# An antibody Fv against a Mesorhizobium DUF982 protein

A serine at the end of a largely hydrophobic helix marks the site studied here, on a DUF982 domain-containing protein from Mesorhizobium. Loops and charged residues border the helix. All structures and changes in binding described below come from computation, and none has been measured.

Target sequence, possibly a single domain of the protein: MMEAVFPSRTYLSSDDLDMLTRIFADHCQAFRIPAGPEQDDVARLIMVLFISGTDDADDIRAALTASRPVH

Starting Fv: VH: EVQLVESGGGLVQPGGSLRLSCAASGFTSDKGAMHWVRQAPGKGLEWVASINPRRGFTYYADSVKGRFTISADTSKNTAYLQMNSLRAEDTAVYYCARASDNIDIAGALLYWGQGTLVTVSS VL: DIQMTQSPSSLSASVGDRVTITCRASQSVSNYLAWYQQKPGKAPKLLIYSASKLQSGVPSRFSGSRSGTDFTLTISSLQPEDFATYYCQQMQVDDGLTVTFGQGTKVEIK

Predicted complex (target, then binder):
């Protein structure tokens, strides 16, 4: 079903899951990231940030943009 | 000034227990995950455990699952590693480490303590 | 689990040499790869984060790059203070958080 945008078995509240899912969708759409391995990497990146203590939505969005490959 | 200080290392017999502490100071936030990384004499770095202290998420390397417990006291900015059923292969310098408060440095361990030595020997 | 295979395990080089160290991931991983320098008796020091970004205060002779599952640390002109052991580190979430270090590369004076 809608089980696994995020590959972690860490328990997420429904509010946290909703927030992270929205951040994922918005980031992938804004940068036209194709489905498959590249989107999977975005999801993993989001989970590393969240687990590591970056759990404010604006901070996560900023970190995702900052971590994009250049050149 | 940002500082991590490990303590609690020492000599212990196989099967014994030891509790390590990592006291953090100088951080602008107490949200950051704390990590334990060990290094056996003459060997490489090996991740042991991590905790997100505010959310309570804990993760362990397979080599220590069921024997080690990571915990935190956010009021003291301190992480702990309770090590039970110790084995000779657990002999190592134990470092604590933490990411930067700067969100640009994701996935990396910027701050490290000096390490504390754990020796498991008869 | 993800394994990071560093090569070479050791190398000998002279001051001024260009040095290249490689980490290969055993499976597809995120861009969250870091490089550390460690000198005897000291804690590791962060050099590179996010595969290619230089940490503040680290000399510009250090650089990192990625090609697929291969990550490279380059020292463009080796200096006397660069003789140390270097580690790569990956942080990734699959079934849970996993932090993985390469086995290390010792850079020795020739």
């Amino acid at each position: 079903m809608m089980e696994a945008v995020f590959p972690s078995r860490t328990y997420l509240s429904s509010d946290d899951l909703d927030m992270l899912t929205r951040i994922f969708a918005d980031h992938c759409q804004a940068f036209r990231i194709p489905a498959g391995p590249e989107q999977d990497d975005v999801a993993r990146l989001i989970m590393v940030l969240f687990i590591s203590g970056t759990d404010d939505a604006d901070d996560i969005r900023a970190a995702l943009t900052a971590s994009r490959p250049v050149h | 000034e940002v500082q991590l200080v490990e303590s609690g290392g020492g000599l212990v017999q196989p099967g014994g227990s030891l509790r390590l502490s990592c006291a953090a100071s100088g951080f602008t936030s107490d949200k950051g995950a704390m990590h334990w990384v060990r290094q056996a004499p003459g060997k490489g770095l090996e991740w042991v455990a991590s905790i997100n202290p505010r959310r309570g998420f804990t993760y362990y390397a397979d080599s220590v699952k069921g024997r080690f417990t990571i915990s935190a006291d956010t009021s003291k900015n301190t992480a702990y590693l309770q090590m039970n059923s110790l084995r000779a292969e657990d002999t190592a310098v134990y470092y604590c480490a933490r990411a930067s408060d700067n969100i640009d440095i994701a996935g990396a361990l910027l701050y490290w303590g000096q390490g504390t030595l754990v020796t498991v020997s008869s | 689990d993800i394994q990071m295979t560093q090569s070479p395990s050791s190398l000998s080089a002279s001051v001024g040499d260009r040095v290249t160290i490689t980490c290969r991931a055993s499976q597809s991983v995120s861009n969250y790869l870091a490089w550390y320098q460690q000198k005897p008796g000291k804690a590791p020091k962060l050099l590179i984060y996010s595969a290619s970004k230089l940490q503040s205060g680290v000399p510009s002779r250090f650089s990192g790059s990625r090609s697929g599952t291969d990550f490279t640390l380059t020292i463009s002109s080796l200096q006397p203070e660069d003789f140390a052991t270097y580690y790569c580190q990956q942080m990734q979430v699959d079934d849970g958080l996993t932090v993985t270090f390469g086995q290390g590369t010792k850079v020795e004076i020739k």

HC and LC mark residues of the antibody's heavy and light chains, numbered sequentially along each chain. Residues without a chain label belong to the target. Each step modifies the baseline, the best design so far, and is compared with it.

## CDR-H1 and CDR-H2 at the end of the helix

Step 1 is HC A33E in CDR-H1, where the alanine rests against S52 and shares a backbone hydrogen bond with it. The variant is predicted to bind far worse and is dropped. No reliable bound structure emerges, so its contacts are unknown. A long, charged side chain probably cannot fit so close to the target's backbone.

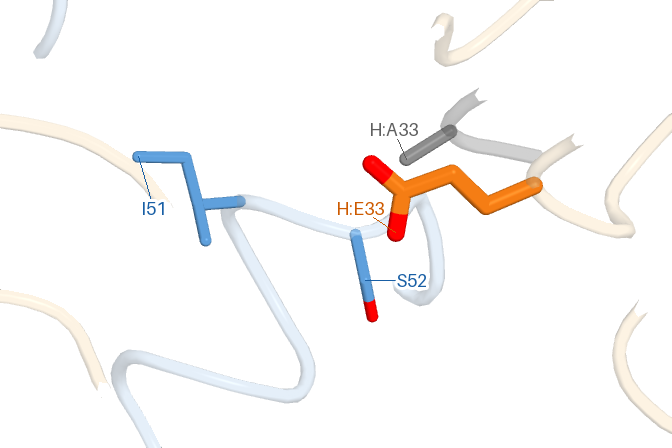
HC A33E beside I51 and S52, with the old side chain in gray, the new one in orange and target residues in blue. These views use one predicted model apiece and draw its polar contacts as dashes; the discussion ignores those that don't recur across predictions.

Step 2, HC R55V, replaces a CDR-H2 arginine that forms salt bridges with D16 and D55 and lies against F50. Computed binding goes down, and the arginine stays. Valine only grazes F50. Neighboring HC R54 takes up contacts with D16 and F50, but apparently cannot replace a long cation that reaches both aspartates.

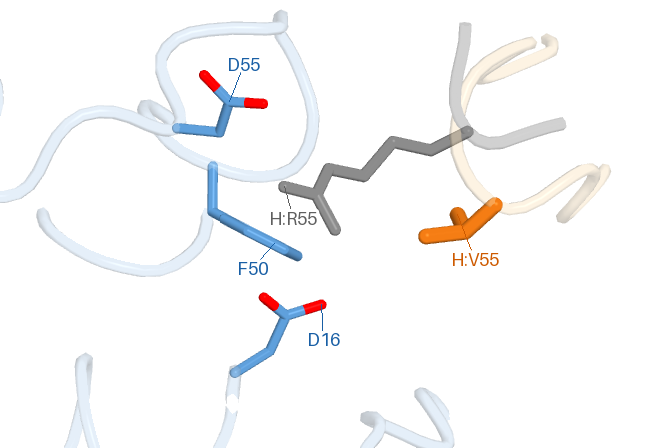
HC R55V with target D16, F50 and D55.

In step 3, HC K31L removes a CDR-H1 lysine that touches G53 and pairs with D55. The substitution is predicted to weaken binding and is not kept. Leucine finds no stable partner, and the hydrogen bonds from HC A33 to S52 and HC Y59 to T10 disappear. This acidic edge seems to suit a positive charge better than a hydrocarbon.

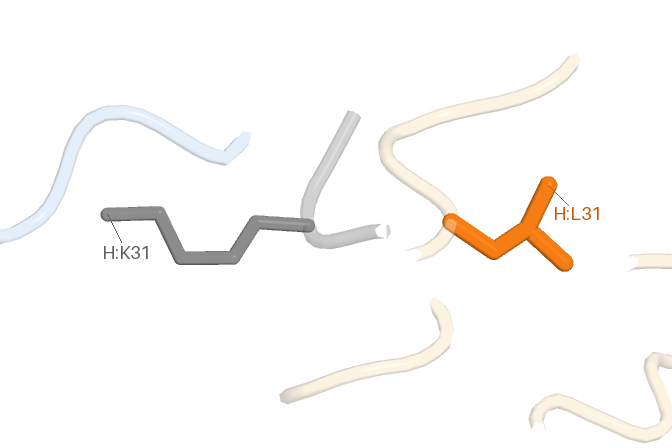
HC K31L, with the old binder overlaid on the new pose and no target residue near enough to draw.

Step 4 tests HC F57T, at a CDR-H2 ring that sits against T10, F50 and I51. The variant comes out behind in the prediction and is set aside. Threonine makes no lasting contact, and HC Y59 loses its hydrogen bond to T10. New salt bridges elsewhere do not compensate, probably because the small side chain leaves this largely nonpolar patch uncovered.

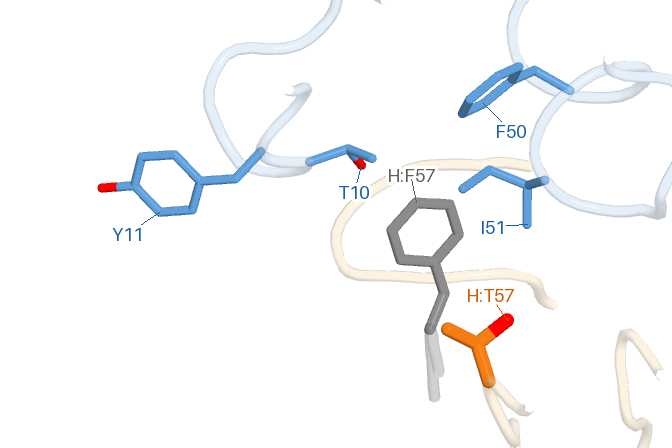
HC F57T with target T10, Y11, F50 and I51.

Step 5 is HC N52M, also in CDR-H2, where asparagine touches I51 and hydrogen-bonds to its backbone. The design is predicted to bind more weakly, so the baseline stands. Methionine lies against F50 and I51 but loses the hydrogen bond, while HC F57 and HC Y59 lose their hold on T10. A compact polar group appears more useful here than added hydrophobic bulk.

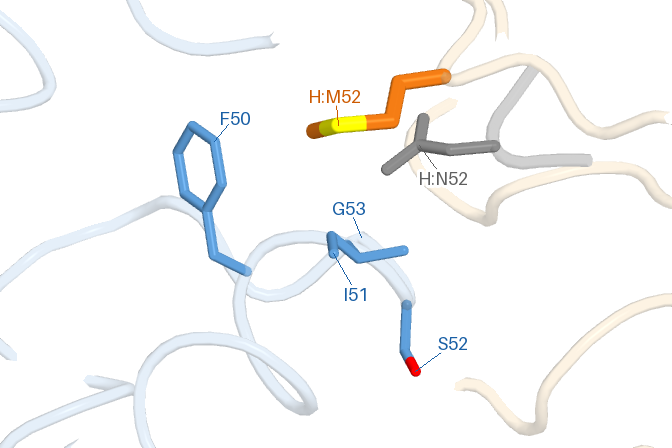
HC N52M with target F50, I51, S52 and G53.

## The helix face and the N-terminal loop

Step 6 combines LC D94E + LC D95T in CDR-L3. The first aspartate pairs with R44 and the second with R9, and they make backbone hydrogen bonds with S8 and R9, respectively. Computed binding is about the same, and neither substitution is adopted. Glutamate keeps the R44 salt bridge, threonine only brushes R9, and the backbone bonds are gone. The lost interactions may be worth little because water competes for them.

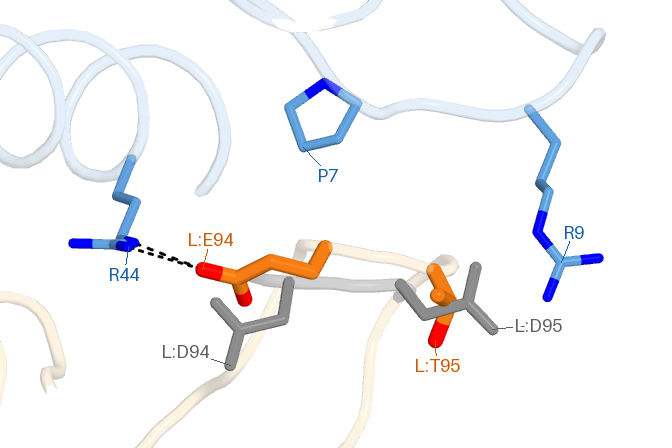
LC D94E + LC D95T with target P7, R9 and R44.

Step 7 pairs HC A33S + LC Y32W. The alanine contacts S52, and the CDR-L1 tyrosine covers L45 and V48. Together the substitutions are predicted to weaken binding, and both are discarded. Serine adds a hydrogen bond to the S52 backbone and tryptophan extends to L49 and S67, while HC K31 loses G53 and LC D94 loses S8. The larger side chains may displace their neighbors, but neither can be blamed individually.

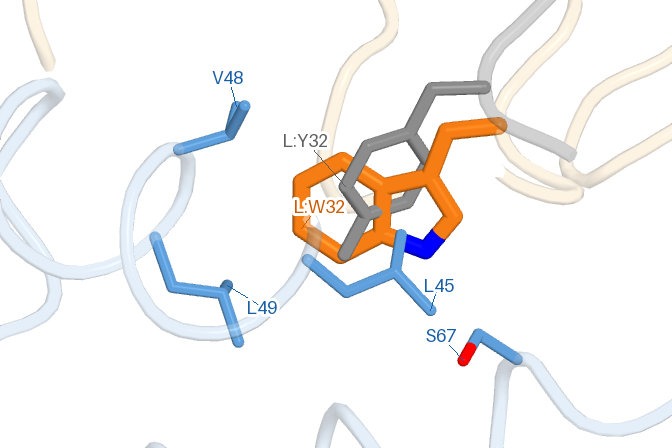
LC Y32W with target L45, V48, L49 and S67.

Step 8, HC G107L, adds a side chain to a CDR-H3 glycine that scarcely reaches V48. This design is predicted to bind more tightly and becomes the baseline. Leucine settles onto V48 and L49, while LC Y32 and LC M91 give up V48 and LC Y32 gains S67. The likely benefit is that leucine fills a gap over the hydrophobic face of the helix.

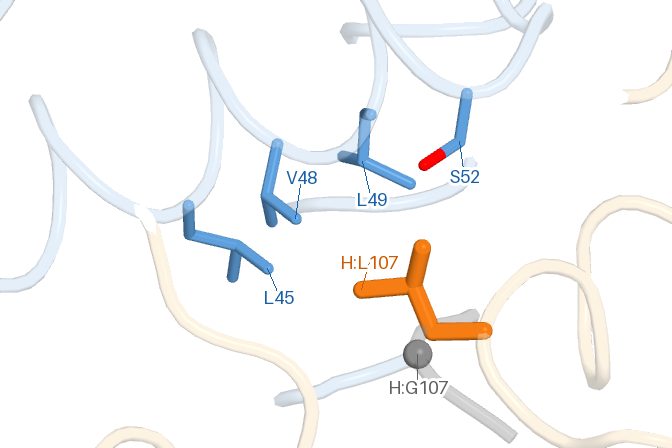
HC G107L with target L45, V48, L49 and S52.

Step 9 is HC Y59F + LC Y32R. The CDR-H2 tyrosine touches I51 and hydrogen-bonds to T10; the light-chain tyrosine now contacts L45, S67 and the A63 backbone. Predicted binding hardly changes, and both tyrosines stay. Phenylalanine retains I51 and arginine retains L45, but the hydrogen bonds are lost. Either these bonds matter little, or small packing gains elsewhere offset them.

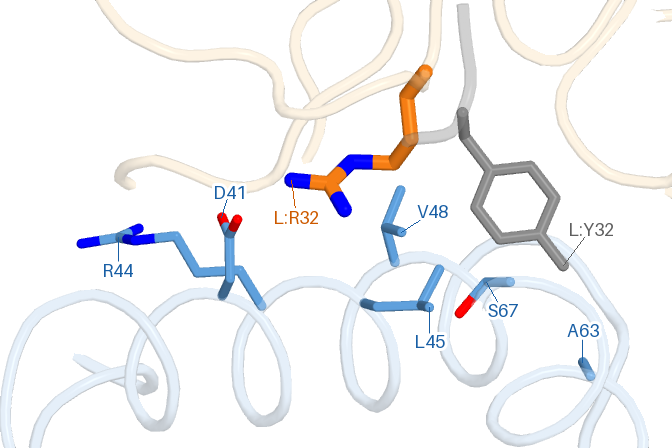
LC Y32R with target D41, R44, L45, V48, A63 and S67.

In step 10, LC V93Y replaces a CDR-L3 valine that touches P7, R44 and M47. Computed binding goes up, and the tyrosine is carried forward. It lies against R44, M47, V48 and I51 and hydrogen-bonds to the P7 backbone. An aromatic ring probably fills the space between helix and N-terminal loop more completely than valine does.

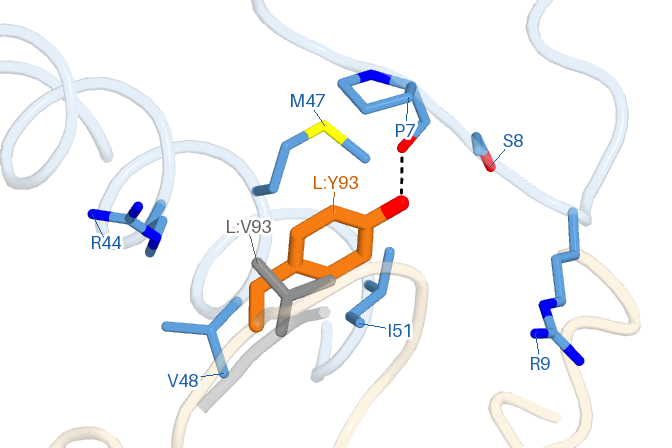
LC V93Y with target P7, S8, R9, R44, M47, V48 and I51.

## Heavy-chain loops and CDR-L1 around the helix

Step 11 introduces HC G32K + HC A106P. The CDR-H1 glycine makes only marginal contact with S52 and G53, as does the CDR-H3 alanine with L49. The pair comes out ahead in the prediction and joins the baseline. Lysine now rests on G53 and proline on L49, and LC M91 and LC L97 gain V48, although the LC D95 salt bridge to R9 is lost. Closer packing and stiffer loops are plausible reasons, but the credit cannot be divided between the substitutions.

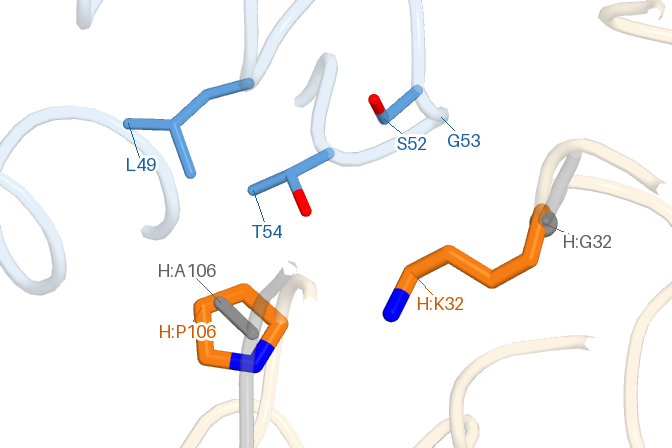
HC G32K + HC A106P with target L49, S52, G53 and T54.

Step 12, HC T58S, trims a CDR-H2 threonine that only skims P7 and S8. The prediction is essentially unchanged, and threonine is retained. Serine has no persistent contact, which suggests that this position contributes little.

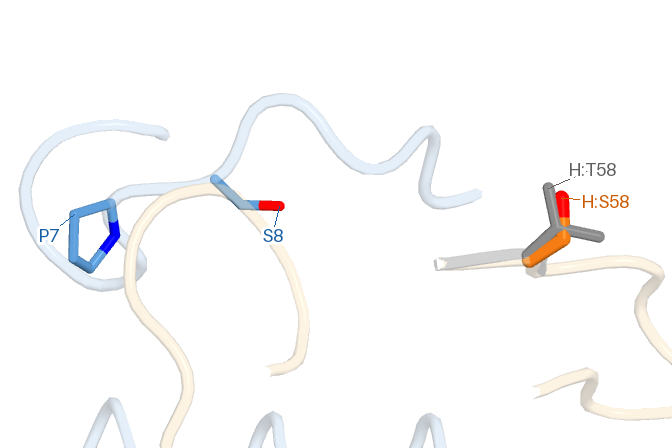
HC T58S with target P7 and S8.

Step 13 combines HC R55V + LC Y32F. The arginine still engages D16, F50 and D55, and the tyrosine contacts L45, A63 and S67, with a hydrogen bond to the A63 backbone. The variant is predicted to bind worse and is dropped. Valine holds no target residue, whereas phenylalanine keeps the packing without the hydrogen bond. Given step 2, losing the arginine is the likelier cause, though LC Y32F is not tested alone.

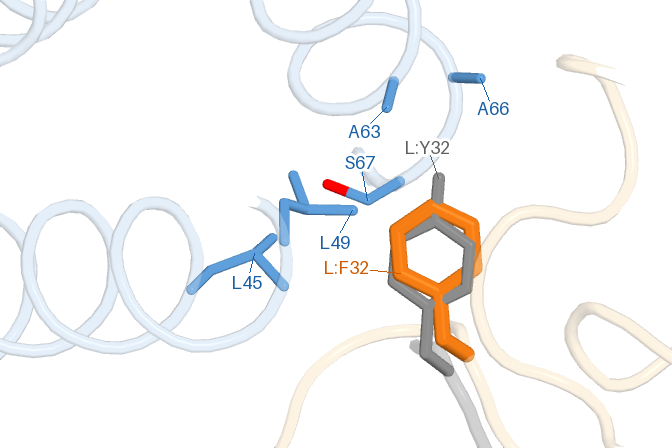
LC Y32F with target L45, L49, A63, A66 and S67.

## CDR-L3 and CDR-H2 around V48 and I51

Step 14 is LC Y93F. In the current baseline, this tyrosine lies against T10, R44, M47 and I51. Computed binding holds level, and tyrosine stays. Phenylalanine contacts S8, M47 and I51, suggesting that the gain in step 10 comes mainly from the ring rather than its hydroxyl.

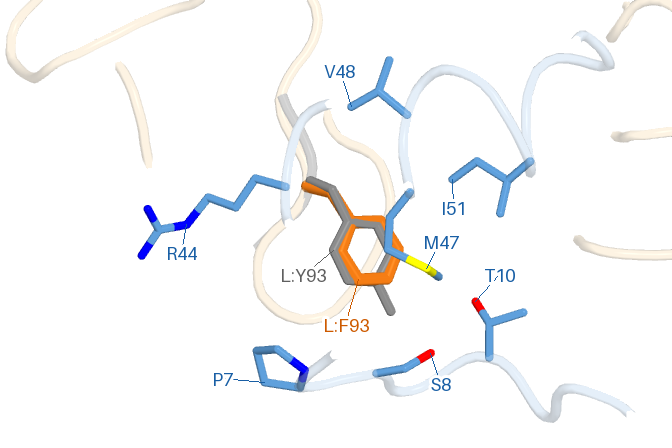
LC Y93F with target P7, S8, T10, R44, M47, V48 and I51.

Step 15, HC F57Y, adds a hydroxyl to the ring covering T10, F50 and I51. The design is predicted to bind about as well, so the baseline is unchanged. Tyrosine preserves that packing and hydrogen-bonds to the Y11 backbone. Taken with step 4, this points to the ring as the useful feature.

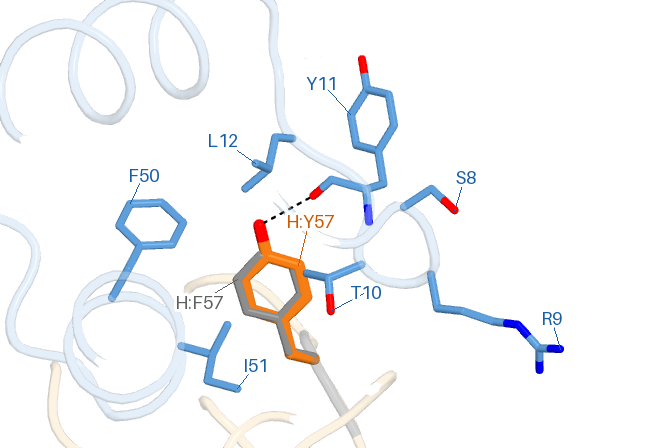
HC F57Y with target T10, Y11, F50 and I51.

In step 16, LC Q92T shortens a CDR-L3 glutamine that rests against R44. The prediction shows no clear difference, and glutamine is kept. Threonine loses R44 and only grazes V48, so the original contact appears dispensable.

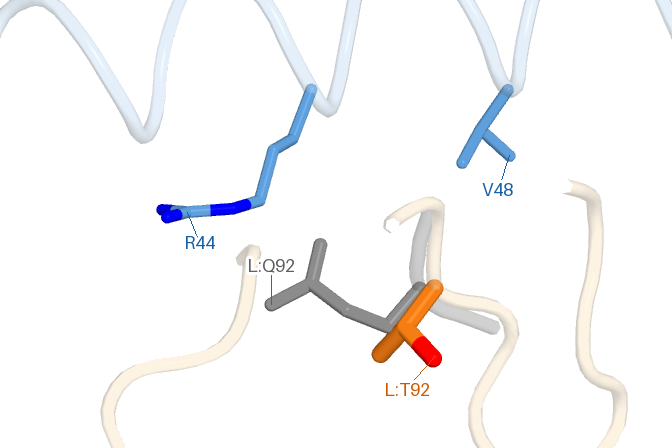
LC Q92T with target R44 and V48.

Step 17 joins LC Q92T + LC Y93F, altering the glutamine on R44 and the tyrosine on T10, R44, M47 and I51. Computed binding again stays about level, and the pair is not adopted. Threonine lightly touches R44 and V48, and phenylalanine contacts S8, M47 and I51. The ring's position on the helix seems to matter more than close packing against R44.

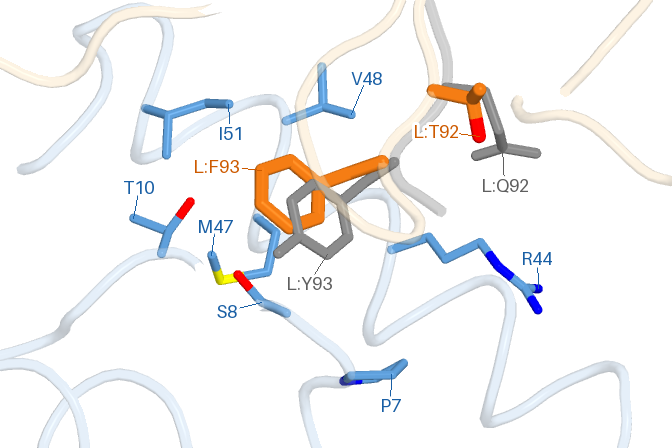
LC Q92T + LC Y93F with target P7, S8, T10, R44, M47, V48 and I51.

Step 18 is LC L97Y, at a CDR-L3 leucine that covers V48 and I51. The variant comes out even in the prediction, and leucine remains. Tyrosine covers the same residues and hydrogen-bonds to S52. That bond may only repay the cost of removing the polar groups from water.

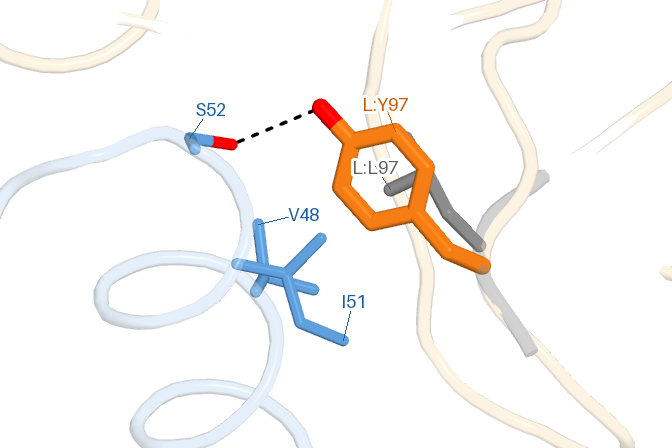
LC L97Y with target V48, I51 and S52.

## What the target wants from a binder

The best design carries HC G32K + HC A106P + HC G107L + LC V93Y. It is predicted to bind far better than the starting Fv, and its interface is modelled with confidence.

Final Fv: VH: EVQLVESGGGLVQPGGSLRLSCAASGFTSDKKAMHWVRQAPGKGLEWVASINPRRGFTYYADSVKGRFTISADTSKNTAYLQMNSLRAEDTAVYYCARASDNIDIPLALLYWGQGTLVTVSS VL: DIQMTQSPSSLSASVGDRVTITCRASQSVSNYLAWYQQKPGKAPKLLIYSASKLQSGVPSRFSGSRSGTDFTLTISSLQPEDFATYYCQQMQYDDGLTVTFGQGTKVEIK

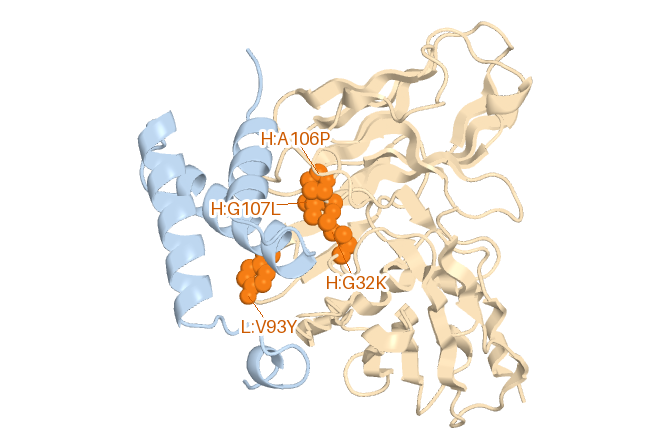
The final complex, with the target in pale blue, the binder in pale orange and side chains that differ from the start as orange spheres.

The predictions favor close nonpolar coverage of the helix from M47 to I51. That means leucine at HC 107 over V48 and L49, an aromatic ring at LC 93 against M47 and I51, and another at HC 57 against F50 and I51. Phenylalanine and tyrosine serve about equally at both aromatic positions. HC K32 and HC P106, on G53 and L49, are supported as a pair.

At the end of the helix, the predictions favor a small alanine at HC 33 against S52 and asparagine at HC 52 for the I51 backbone. The acidic edge formed by D16 and D55 calls for long positive side chains, supplied by HC R55 and HC K31. HC 58 and LC 92, 94, 95 and 97 tolerate the substitutions tried.

The changes to avoid, by these predictions, are glutamate at HC 33, hydrophobic replacements at HC 31, 52 or 55, and loss of the ring at HC 57. An extra hydrogen bond at HC 57 or LC 97 brings no computed gain, whereas every step that improves predicted binding enlarges side chains that pack on or beside the helix.